# Editing a nanobody against D-tyrosyl-tRNA(Tyr) deacylase

Our starting design is a 114-residue nanobody, and its target is bacterial D-tyrosyl-tRNA(Tyr) deacylase. All structures and binding effects here come from computation, and none has been tested experimentally.

Target sequence: MISHVVMWKLKNISEGDEVVRRLKNLEGKIPGLISIEAGADTNRSDAAWDVVLISTHESKDALDSYQVHPDHMEVKKFIGSVAAERAVVDFSGS

Starting nanobody: QVQLVESGGGLVQAGGSLRLSCAASGSTVSGYSWGWYRQAPGKQRELVAAIFTSGNTYYADSVKGRFTLSRDNAKNTVYLQMNSLKPEDTAVYYCNVFDSPGYWGQGTQVTVSS

The two are predicted to dock like this:
């Protein structure tokens, strides 16, 4: 099982809710995607980023398939148009 | 900072072959997934091929069976072998670390004449 955690800084923070909506809309549509959570940062600390994705995948192969799935690629195009920075951590859970 | 330099483009007759190269310099991108993209006039940039850290590959349906992606980790270089080229393959080709949000080179022009 692979955990996929992505954070973005947005060019305009007002786009955060639409990013979250599009990410959540992937739930149940991609084989091997176990769970997906997304949210806009609410605390707004000095170190805060703007939006987070937390997804879990059955395997590395499932994560790779997710990355090129047509529905995900459409979301990626939108996020690319509104994001300023992206950070990612992928790790194995027990 | 990572700098990406695409090369190997040119003018070729339909049915011909080209091999594109993508050399990375600056900070290392070793261990990352890589993608080749293309943009034809009046079209959006599209993913053509990718190779993941797992060794898994992806090819767009329009190029499957004709294009082969490979990498040389010692040279920090990725290649795209393009065979059986068609006029519709005409585009500027770009390489990048897969899913990179903003680090694009100048690309390399591929022109396939009929």
């Amino acid at each position: 099982m692979i955990s996929h955690v992505v954070m973005w800084k947005l060019k305009n923070i007002s786009e955060g809710d639409e990013v979250v909506r599009r990410l959540k809309n992937l739930e149940g549509k991609i084989p091997g995607l176990i769970s997906i959570e997304a949210g806009a940062d609410t605390n707004r600390s000095d170190a805060a980023w703007d939006v987070v994705l937390i997804s879990t995948h059955e395997s590395k192969d499932a994560l790779d398939s997710y990355q090129v799935h047509p529905d995900h690629m459409e979301v990626k195009k939108f996020i690319g148009s509104v994001a300023a920075e992206r950070a990612v951590v992928d790790f194995s859970g027990s | 900072q990572v700098q990406l330099v695409e090369s190997g483009g040119g003018l070729v007759q339909a049915g011909g072959s080209l091999r594109l190269s993508c050399a990375a310099s600056g900070s290392t991108v070793s261990g990352y997934s890589w993608g080749w993209y293309r943009q034809a006039p009046g079209k959006q940039r599209e993913l053509v091929a990718a190779i993941f850290t797992s060794g898994n590959t992806y090819y767009a349906d329009s190029v499957k069976g004709r294009f082969t992606l490979s990498r040389d980790n010692a040279k920090n270089t990725v290649y795209l072998q393009m065979n059986s080229l068609k006029p519709e393959d005409t585009a500027v080709y770009y390489c990048n670390v897969f899913d990179s949000p903003g680090y694009w080179g100048q690309g390399t022009q591929v022109t396939v004449s009929s």

Numbering runs sequentially along each chain, without an antibody scheme. The nanobody sits mainly against a helical surface. In its CDR2 loop, Thr53 hydrogen-bonds to target Lys60, Ser54 to target Asp64, and Asn56 to target Asp61 and Asp64. Phe52, Tyr58 and CDR3's Phe98 gather around target Val68, while framework Leu47 rests on target Met73. Asp99 in CDR3 forms salt bridges with target Lys76 and Arg86.

Each candidate is made from, and compared with, the best design so far, called the reference. All edits are to the nanobody.

1. Q: What does Ser54Arg/Phe98Leu/Gly102Met do to the starting design?

A: Predicted binding is about the same, so the edits are not kept. In a shifted pose, Arg54 forms salt bridges with target Asp61 and Asp64, and Met102 lies against target Gly80 and Ala83 through Arg86. Leu98 trades contact with target Gln67 and Val68 for a backbone hydrogen bond to Lys76. Asp99 loses its salt bridge to that lysine, and Asn56 its bond to target Asp61, so gains and losses may cancel.

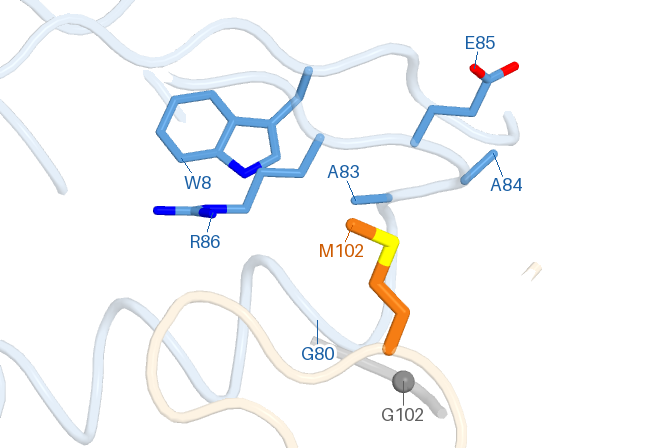
Gly102Met near target Gly80 and Ala83 through Arg86, with the old binder overlaid on the new pose (old side chain gray, new orange, target residues blue). Each close-up shows one of several predicted models, with close polar atoms joined by dashes; the text goes by what most predictions agree on, which may be fewer bonds.

2. Q: How does Thr28Pro/Pro101Leu/Gly102Met fare?

A: It ranks better and becomes the reference. Pro101 only grazed target Arg86, whereas Leu101 lies against Glu85 and Arg86, whose side-chain carbons offer some nonpolar surface. Neither Pro28 in CDR1 nor Met102 makes steady contact. Leucine is the visible contributor, but the edits are not separated.

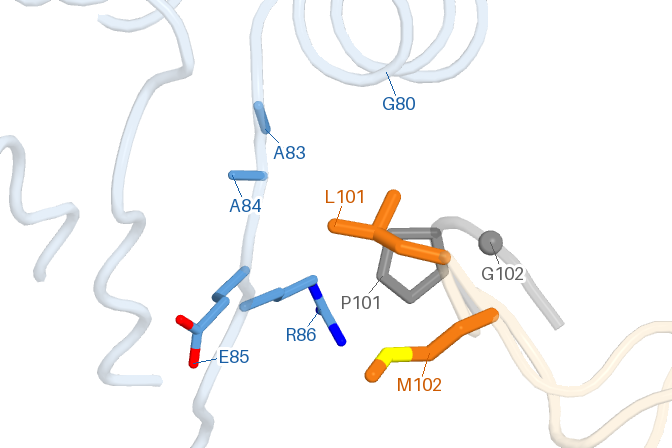
Pro101Leu and Gly102Met near target Gly80 and Ala83 through Arg86.

3. Q: What follows from Phe52Trp/Leu101Arg?

A: The predicted effect is negative, and the reference stays. The nanobody adopts a different pose, in which Trp52 keeps target Val68 but exchanges Asp64 and Gln67 for His69 and Pro70. Arg101 leaves target Glu85 and Arg86 and only brushes Glu58. The larger ring may fit the original site poorly, or the new positive charge may disturb CDR3.

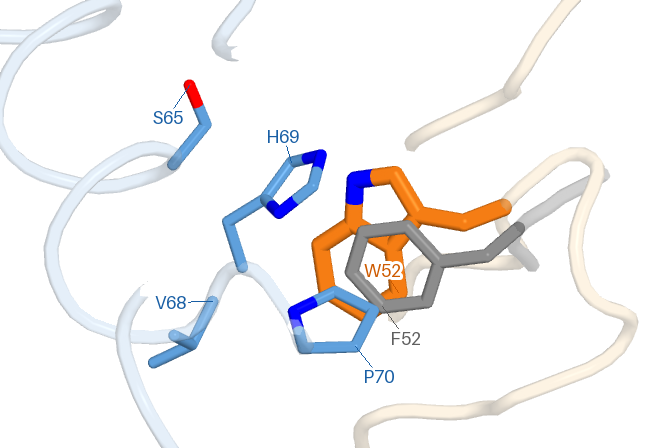
Phe52Trp with target Val68, His69 and Pro70, the old binder overlaid on the new pose.

4. Q: What about Thr53Asn/Phe98Arg?

A: The calculation strongly disfavors it, and gives no reliable placement. In the reference, Thr53 hardly reaches target Lys60, while Phe98 covers target Gln67 and Val68. Putting a charge beside that valine seems the likelier problem.

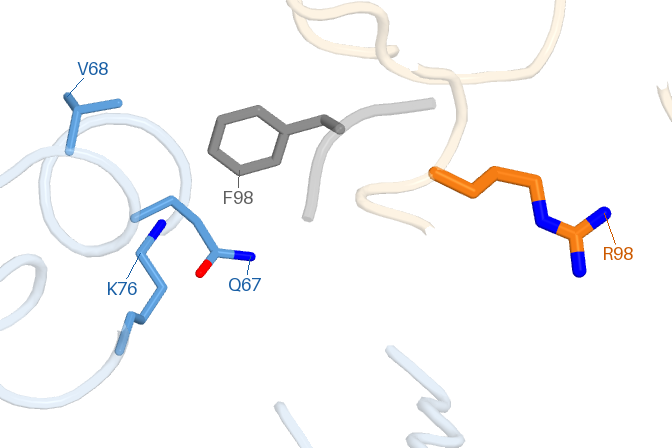
Phe98Arg overlaid on the reference pose, near target Gln67, Val68 and Lys76.

5. Q: Where does Phe52Ser/Tyr58Trp rank?

A: Far worse, with no dependable pose. Both original rings touch target Val68, and Phe52 also meets target Asp64 and Gln67. Serine would remove most of one contact surface while tryptophan enlarges the other, and either could spoil the fit.

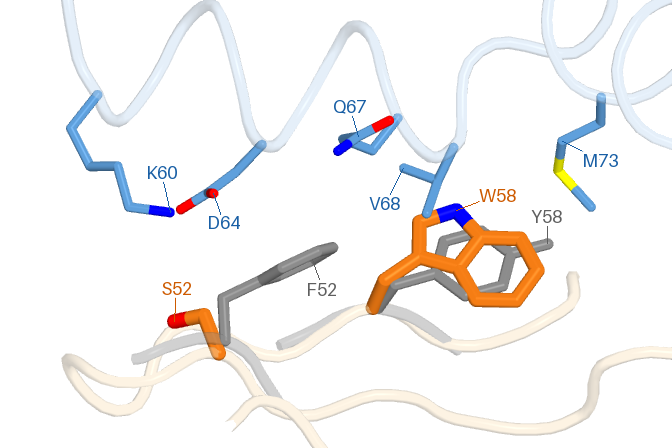
Phe52Ser and Tyr58Trp overlaid on the reference pose, near target Asp64, Gln67 and Val68.

6. Q: What happens with Phe98Leu/Asp99Glu?

A: It outperforms in silico, and both edits carry forward. Leu98 keeps target Val68 and adds a backbone hydrogen bond to Lys76. The longer Glu99 lets go of that lysine, retains the salt bridge to target Arg86 and touches Gln67.

The pose shifts, bringing in the framework: Tyr37 meets target Met73, Leu47 reaches target Val68, and Arg45 makes a backbone hydrogen bond with target Lys77. This broader seating plausibly outweighs Ser54's lost contacts with target Lys60 and Asp64.

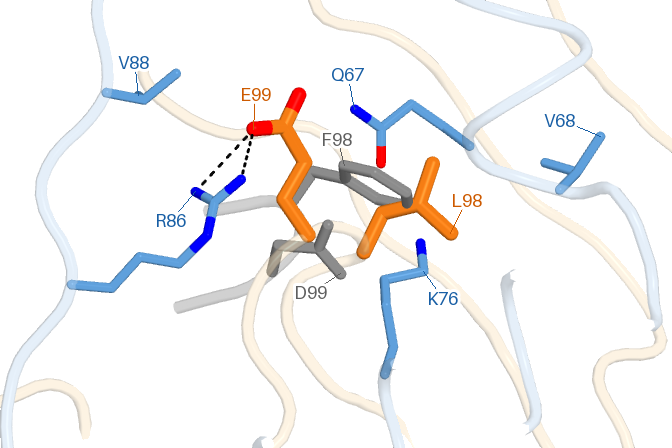
Phe98Leu and Asp99Glu with target Gln67, Val68, Lys76 and Arg86.

7. Q: How does Tyr58Trp/Ser100Thr/Tyr103Met compare?

A: Predicted binding is much weaker, and the model cannot place the nanobody reliably. Ser100 and Tyr103 only skim target Arg86 and Ala84, respectively, whereas Tyr58 rests on target Val68. Suspicion falls on the bulky tryptophan, also present in candidate 5, though it never appears alone.

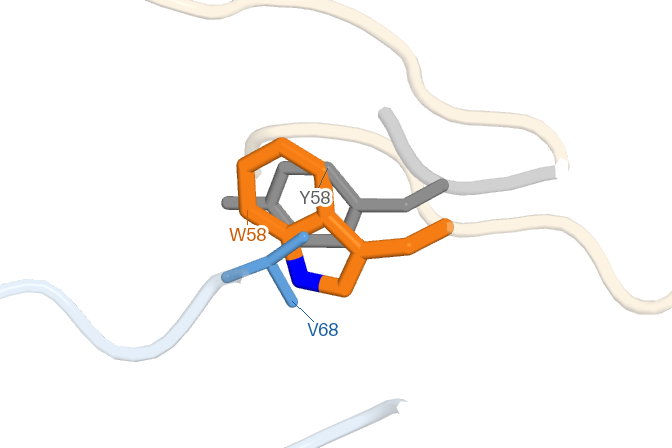
Tyr58Trp beside target Val68.

8. Q: And Tyr58Gln/Tyr103Leu?

A: It underperforms badly in silico, leaving the pose unresolved. Glutamine replaces the flat ring against target Val68 with a flexible polar chain, probably a poorer partner for a hydrocarbon. Tyr103 has little target contact to lose, but could matter to the loop's shape.

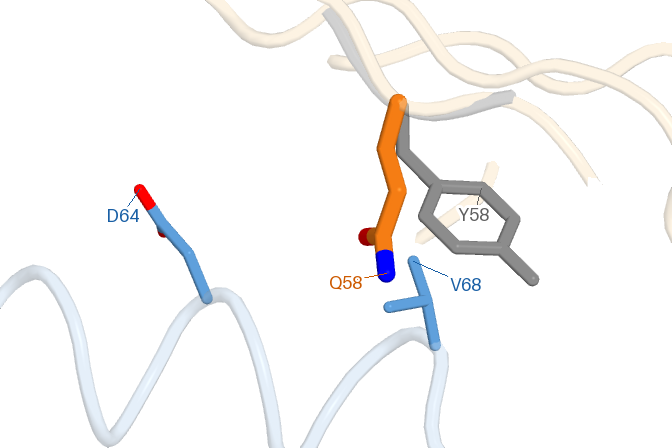
Tyr58Gln overlaid on the reference pose, near target Asp64 and Val68.

9. Q: What is the effect of Tyr58Phe/Leu98Phe?

A: The candidate ranks worse and is set aside. Phe58 touches target Val68 just as tyrosine did. Phe98 adds target Gln67 and Met73 to leucine's contacts, and Ser54 regains target Lys60 and Asp64. However, Tyr37 loses target Met73, and Glu99 loses target Gln67. The larger side chain at 98 may displace useful neighbors, so extra contacts need not help.

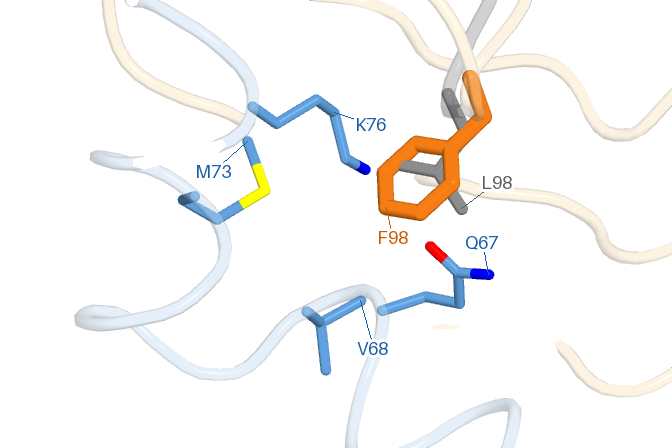
Leu98Phe among target Gln67, Val68, Met73 and Lys76.

10. Q: What does Ser54Arg/Tyr58Phe bring?

A: Predicted binding is stronger, making this the new reference. Ser54 had no steady contact, but Arg54 extends along target Lys60 and forms salt bridges with Asp61 and Asp64. Asn56 also gains a hydrogen bond to target Asp64, while Phe58 stays on target Val68.

Charge pairing is the likely explanation. Arg54 made the same bridges in candidate 1 without a net gain, so the accompanying residues appear to matter.

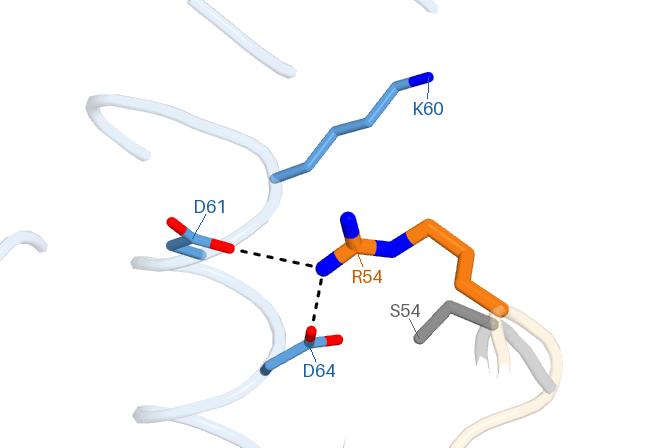
Ser54Arg with target Lys60, Asp61 and Asp64.

11. Q: How is Asn56His/Phe58Thr/Leu98Gln judged?

A: The predicted effect is strongly negative. His56 loses the hydrogen bond to target Asp64, and the small Thr58 scarcely reaches target Val68. Gln98 keeps leucine's contacts with target Val68 and Lys76 and hydrogen-bonds to the backbone of Gln67. That bond apparently cannot make up for the lost one and the thinner nonpolar cover.

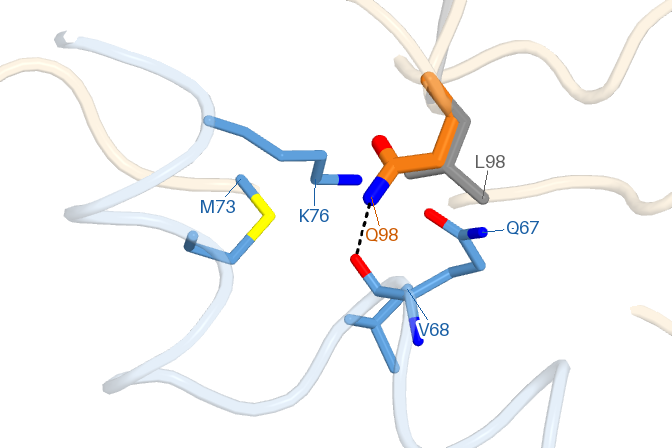
Leu98Gln among target Gln67, Val68, Met73 and Lys76.

12. Q: What comes of Arg54Met/Leu98Asp?

A: It ranks far worse, and no trustworthy pose emerges. Methionine is long but uncharged, so it cannot reproduce arginine's salt bridges to target Asp61 and Asp64. Aspartate would put a charge where leucine covers target Val68. Either could account for the drop.

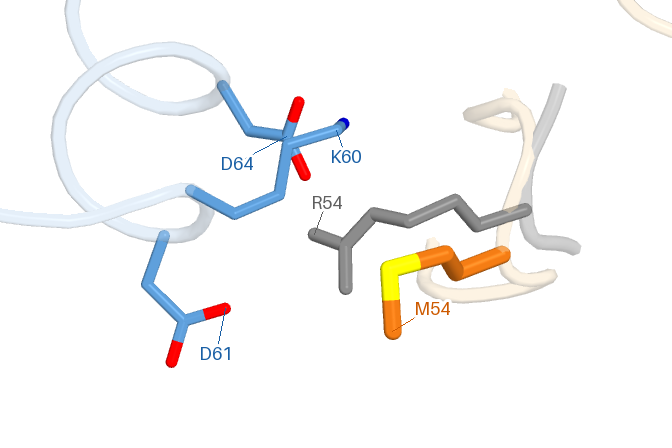
Arg54Met near target Lys60, Asp61 and Asp64.

13. Q: How does the calculation treat Trp34Ile/Ser100Asp?

A: The pair is favored and joins the reference. Ser100 only brushed target Arg86, while Asp100 settles against it. The opposite charges may attract, though no salt bridge is modeled between them. Met102 also gains target Arg86 and leaves Gly80. Position 34 in CDR1 has no steady contact before or after, so the contacts cannot explain any part it plays.

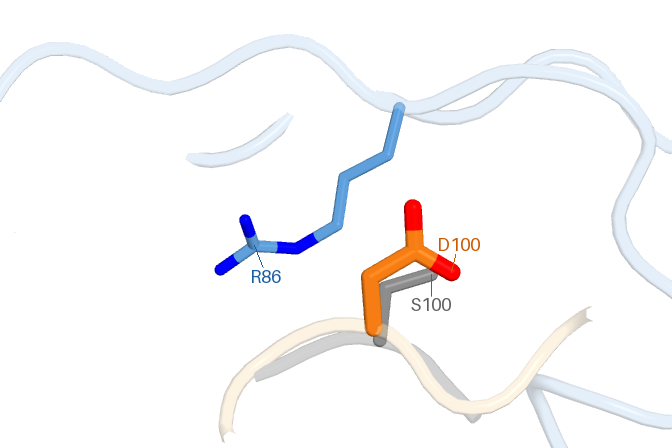
Ser100Asp beside target Arg86.

14. Q: What do we get from Phe58Ile/Leu98Tyr?

A: Much weaker predicted binding, with no convincing placement. Both edited positions touch target Val68 in the reference. Isoleucine is nonpolar but lacks the ring's reach, while tyrosine adds bulk and a hydroxyl where even phenylalanine accompanied a decline.

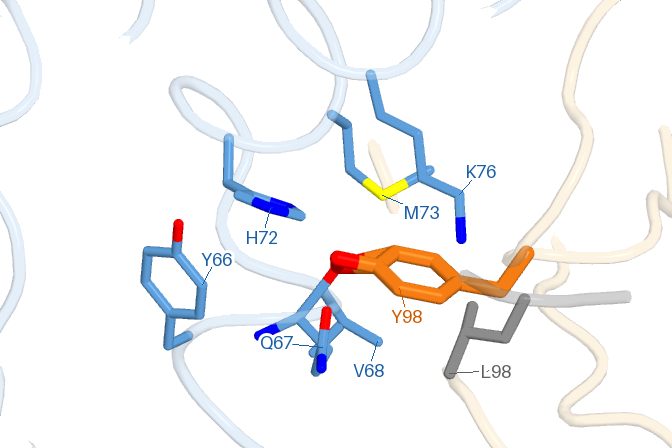
Leu98Tyr near target Gln67, Val68, Met73 and Lys76.

15. Q: What about Leu98Tyr/Leu101Ala?

A: This is heavily disfavored by the calculation, and its pose is uncertain. Leu101 now lies along target Lys76 and Lys77, which alanine would probably be too short to cover. Tyr98 again replaces the leucine on target Val68. Its presence in both this decline and the previous one suggests a poor fit without proving it.

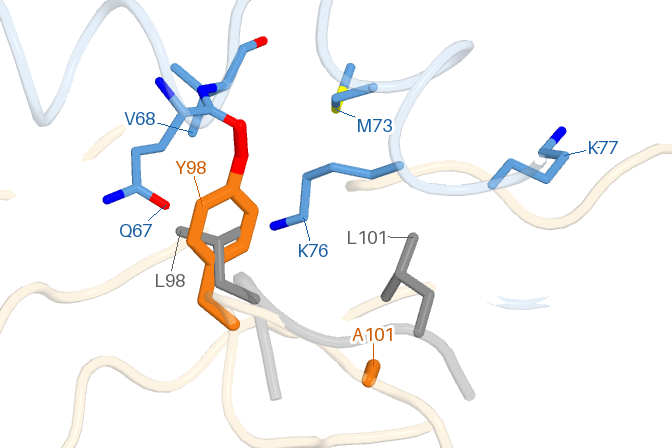
Leu98Tyr and Leu101Ala near target Val68, Met73, Lys76 and Lys77.

16. Q: Where does Arg54Tyr/Asn56Ser/Leu98Ser land?

A: It underperforms by a wide margin in silico. Tyr54 still touches target Lys60 but loses the salt bridges to Asp61 and Asp64, and the shorter Ser56 no longer hydrogen-bonds to that last aspartate. Ser98 retains the backbone bond to target Lys76, which needs no particular side chain, but loses Val68. A new bond from Tyr103 to the backbone of target Ala84 seems inadequate compensation.

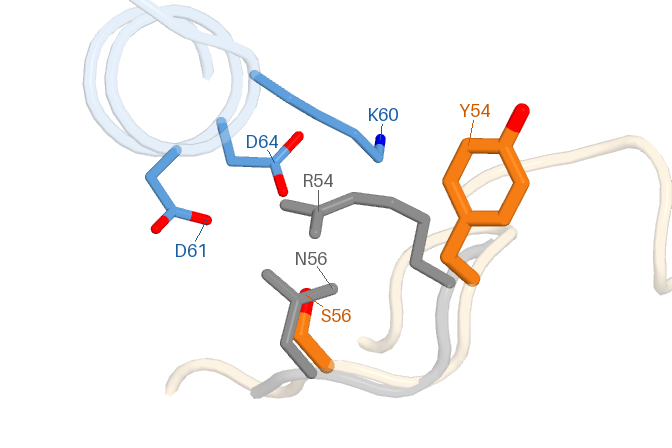
Arg54Tyr and Asn56Ser with target Lys60, Asp61 and Asp64.

17. Q: What does Asn56Phe/Leu101Tyr do?

A: Its predicted effect is markedly negative. Tyr101 leaves target Lys77 but hydrogen-bonds to Trp8 and Arg86 and touches Lys76, Ile79 and Gly80. Meanwhile, Glu99 loses its backbone hydrogen bond to target Arg86, and Asp100 loses contact with that arginine. Phe56 presses on target Asp64 without asparagine's hydrogen bond. Covering a carboxylate with a nonpolar ring may be costly, as may disturbing CDR3.

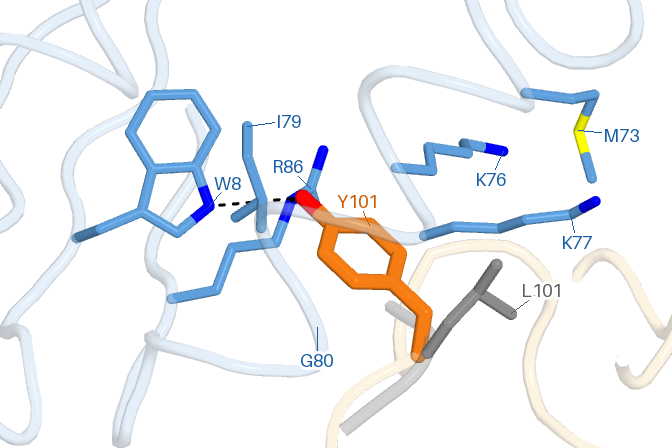
Leu101Tyr among target Trp8, Lys76, Ile79, Gly80 and Arg86.

18. Q: How does Phe52Tyr/Phe58Ile rank?

A: Far below the reference, without a reliable pose. Phe52 lies against target Asp64 and Val68, where an added hydroxyl may lack room. Ile58 again removes the neighboring ring from that valine, so tyrosine cannot be blamed alone.

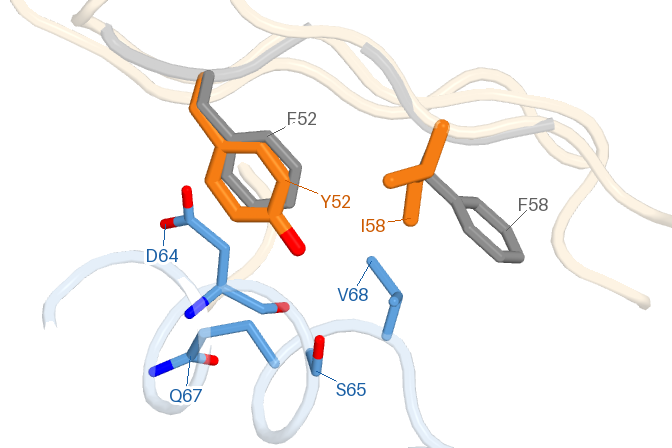
Phe52Tyr and Phe58Ile overlaid on the reference pose, near target Asp64, Gln67 and Val68.

19. Q: What results from Phe52Arg/Asp100Trp?

A: Predicted binding is far weaker, and the placement is unresolved. Arginine might in principle pair with target Asp64, but it sacrifices the ring against Val68. Tryptophan removes the negative charge beside target Arg86 and adds considerable bulk. Both are plausible causes.

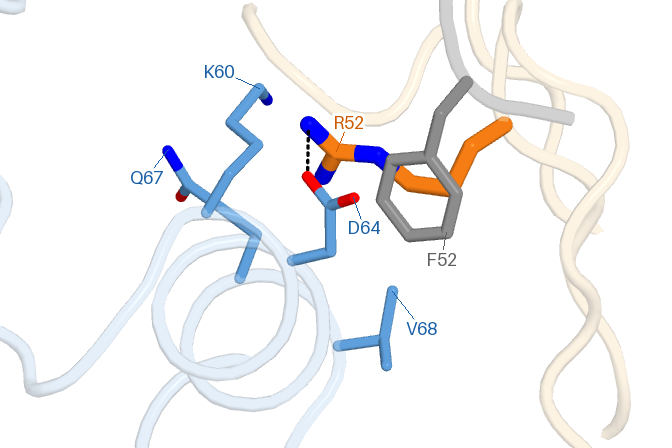
Phe52Arg near target Lys60, Asp64, Gln67 and Val68.

The best design overall is candidate 13, which ranks far better than the start and has a confidently predicted interface. It carries Thr28Pro/Trp34Ile/Ser54Arg/Tyr58Phe/Phe98Leu/Asp99Glu/Ser100Asp/Pro101Leu/Gly102Met.

Final nanobody: QVQLVESGGGLVQAGGSLRLSCAASGSPVSGYSIGWYRQAPGKQRELVAAIFTRGNTFYADSVKGRFTLSRDNAKNTVYLQMNSLKPEDTAVYYCNVLEDLMYWGQGTQVTVSS

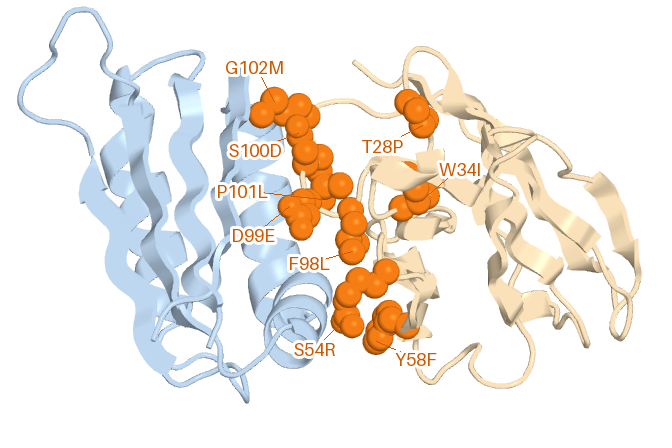
The final complex, with the target pale blue, the nanobody pale orange and side chains that differ from the start as orange spheres.

What does this target want from a binder? Because edits always came in groups, individual preferences remain inferences. The predictions favor a fitted nonpolar center around target Val68 and Met73: phenylalanine at nanobody position 52, phenylalanine or tyrosine at 58 and leucine at 98, supported by framework Tyr37 and Leu47.

On one flank, they favor Arg54 pairing with target Asp61 and Asp64, beside a hydrogen-bonding Asn56. On the other, they favor acidic Glu99 and Asp100 near target Arg86, although Glu99 also sits close to the like-charged target Asp90. Leu101 supplies nonpolar contact along target Lys76 and Lys77, and Met102 does so from target Ala83 through Arg86.

The predictions argue against charged, small polar or oversized replacements in the center, against losing the ring at 58, and against giving up the charge at 54 or the hydrogen bond at 56. They also disfavor edits that win new contacts while displacing those that already seat the nanobody.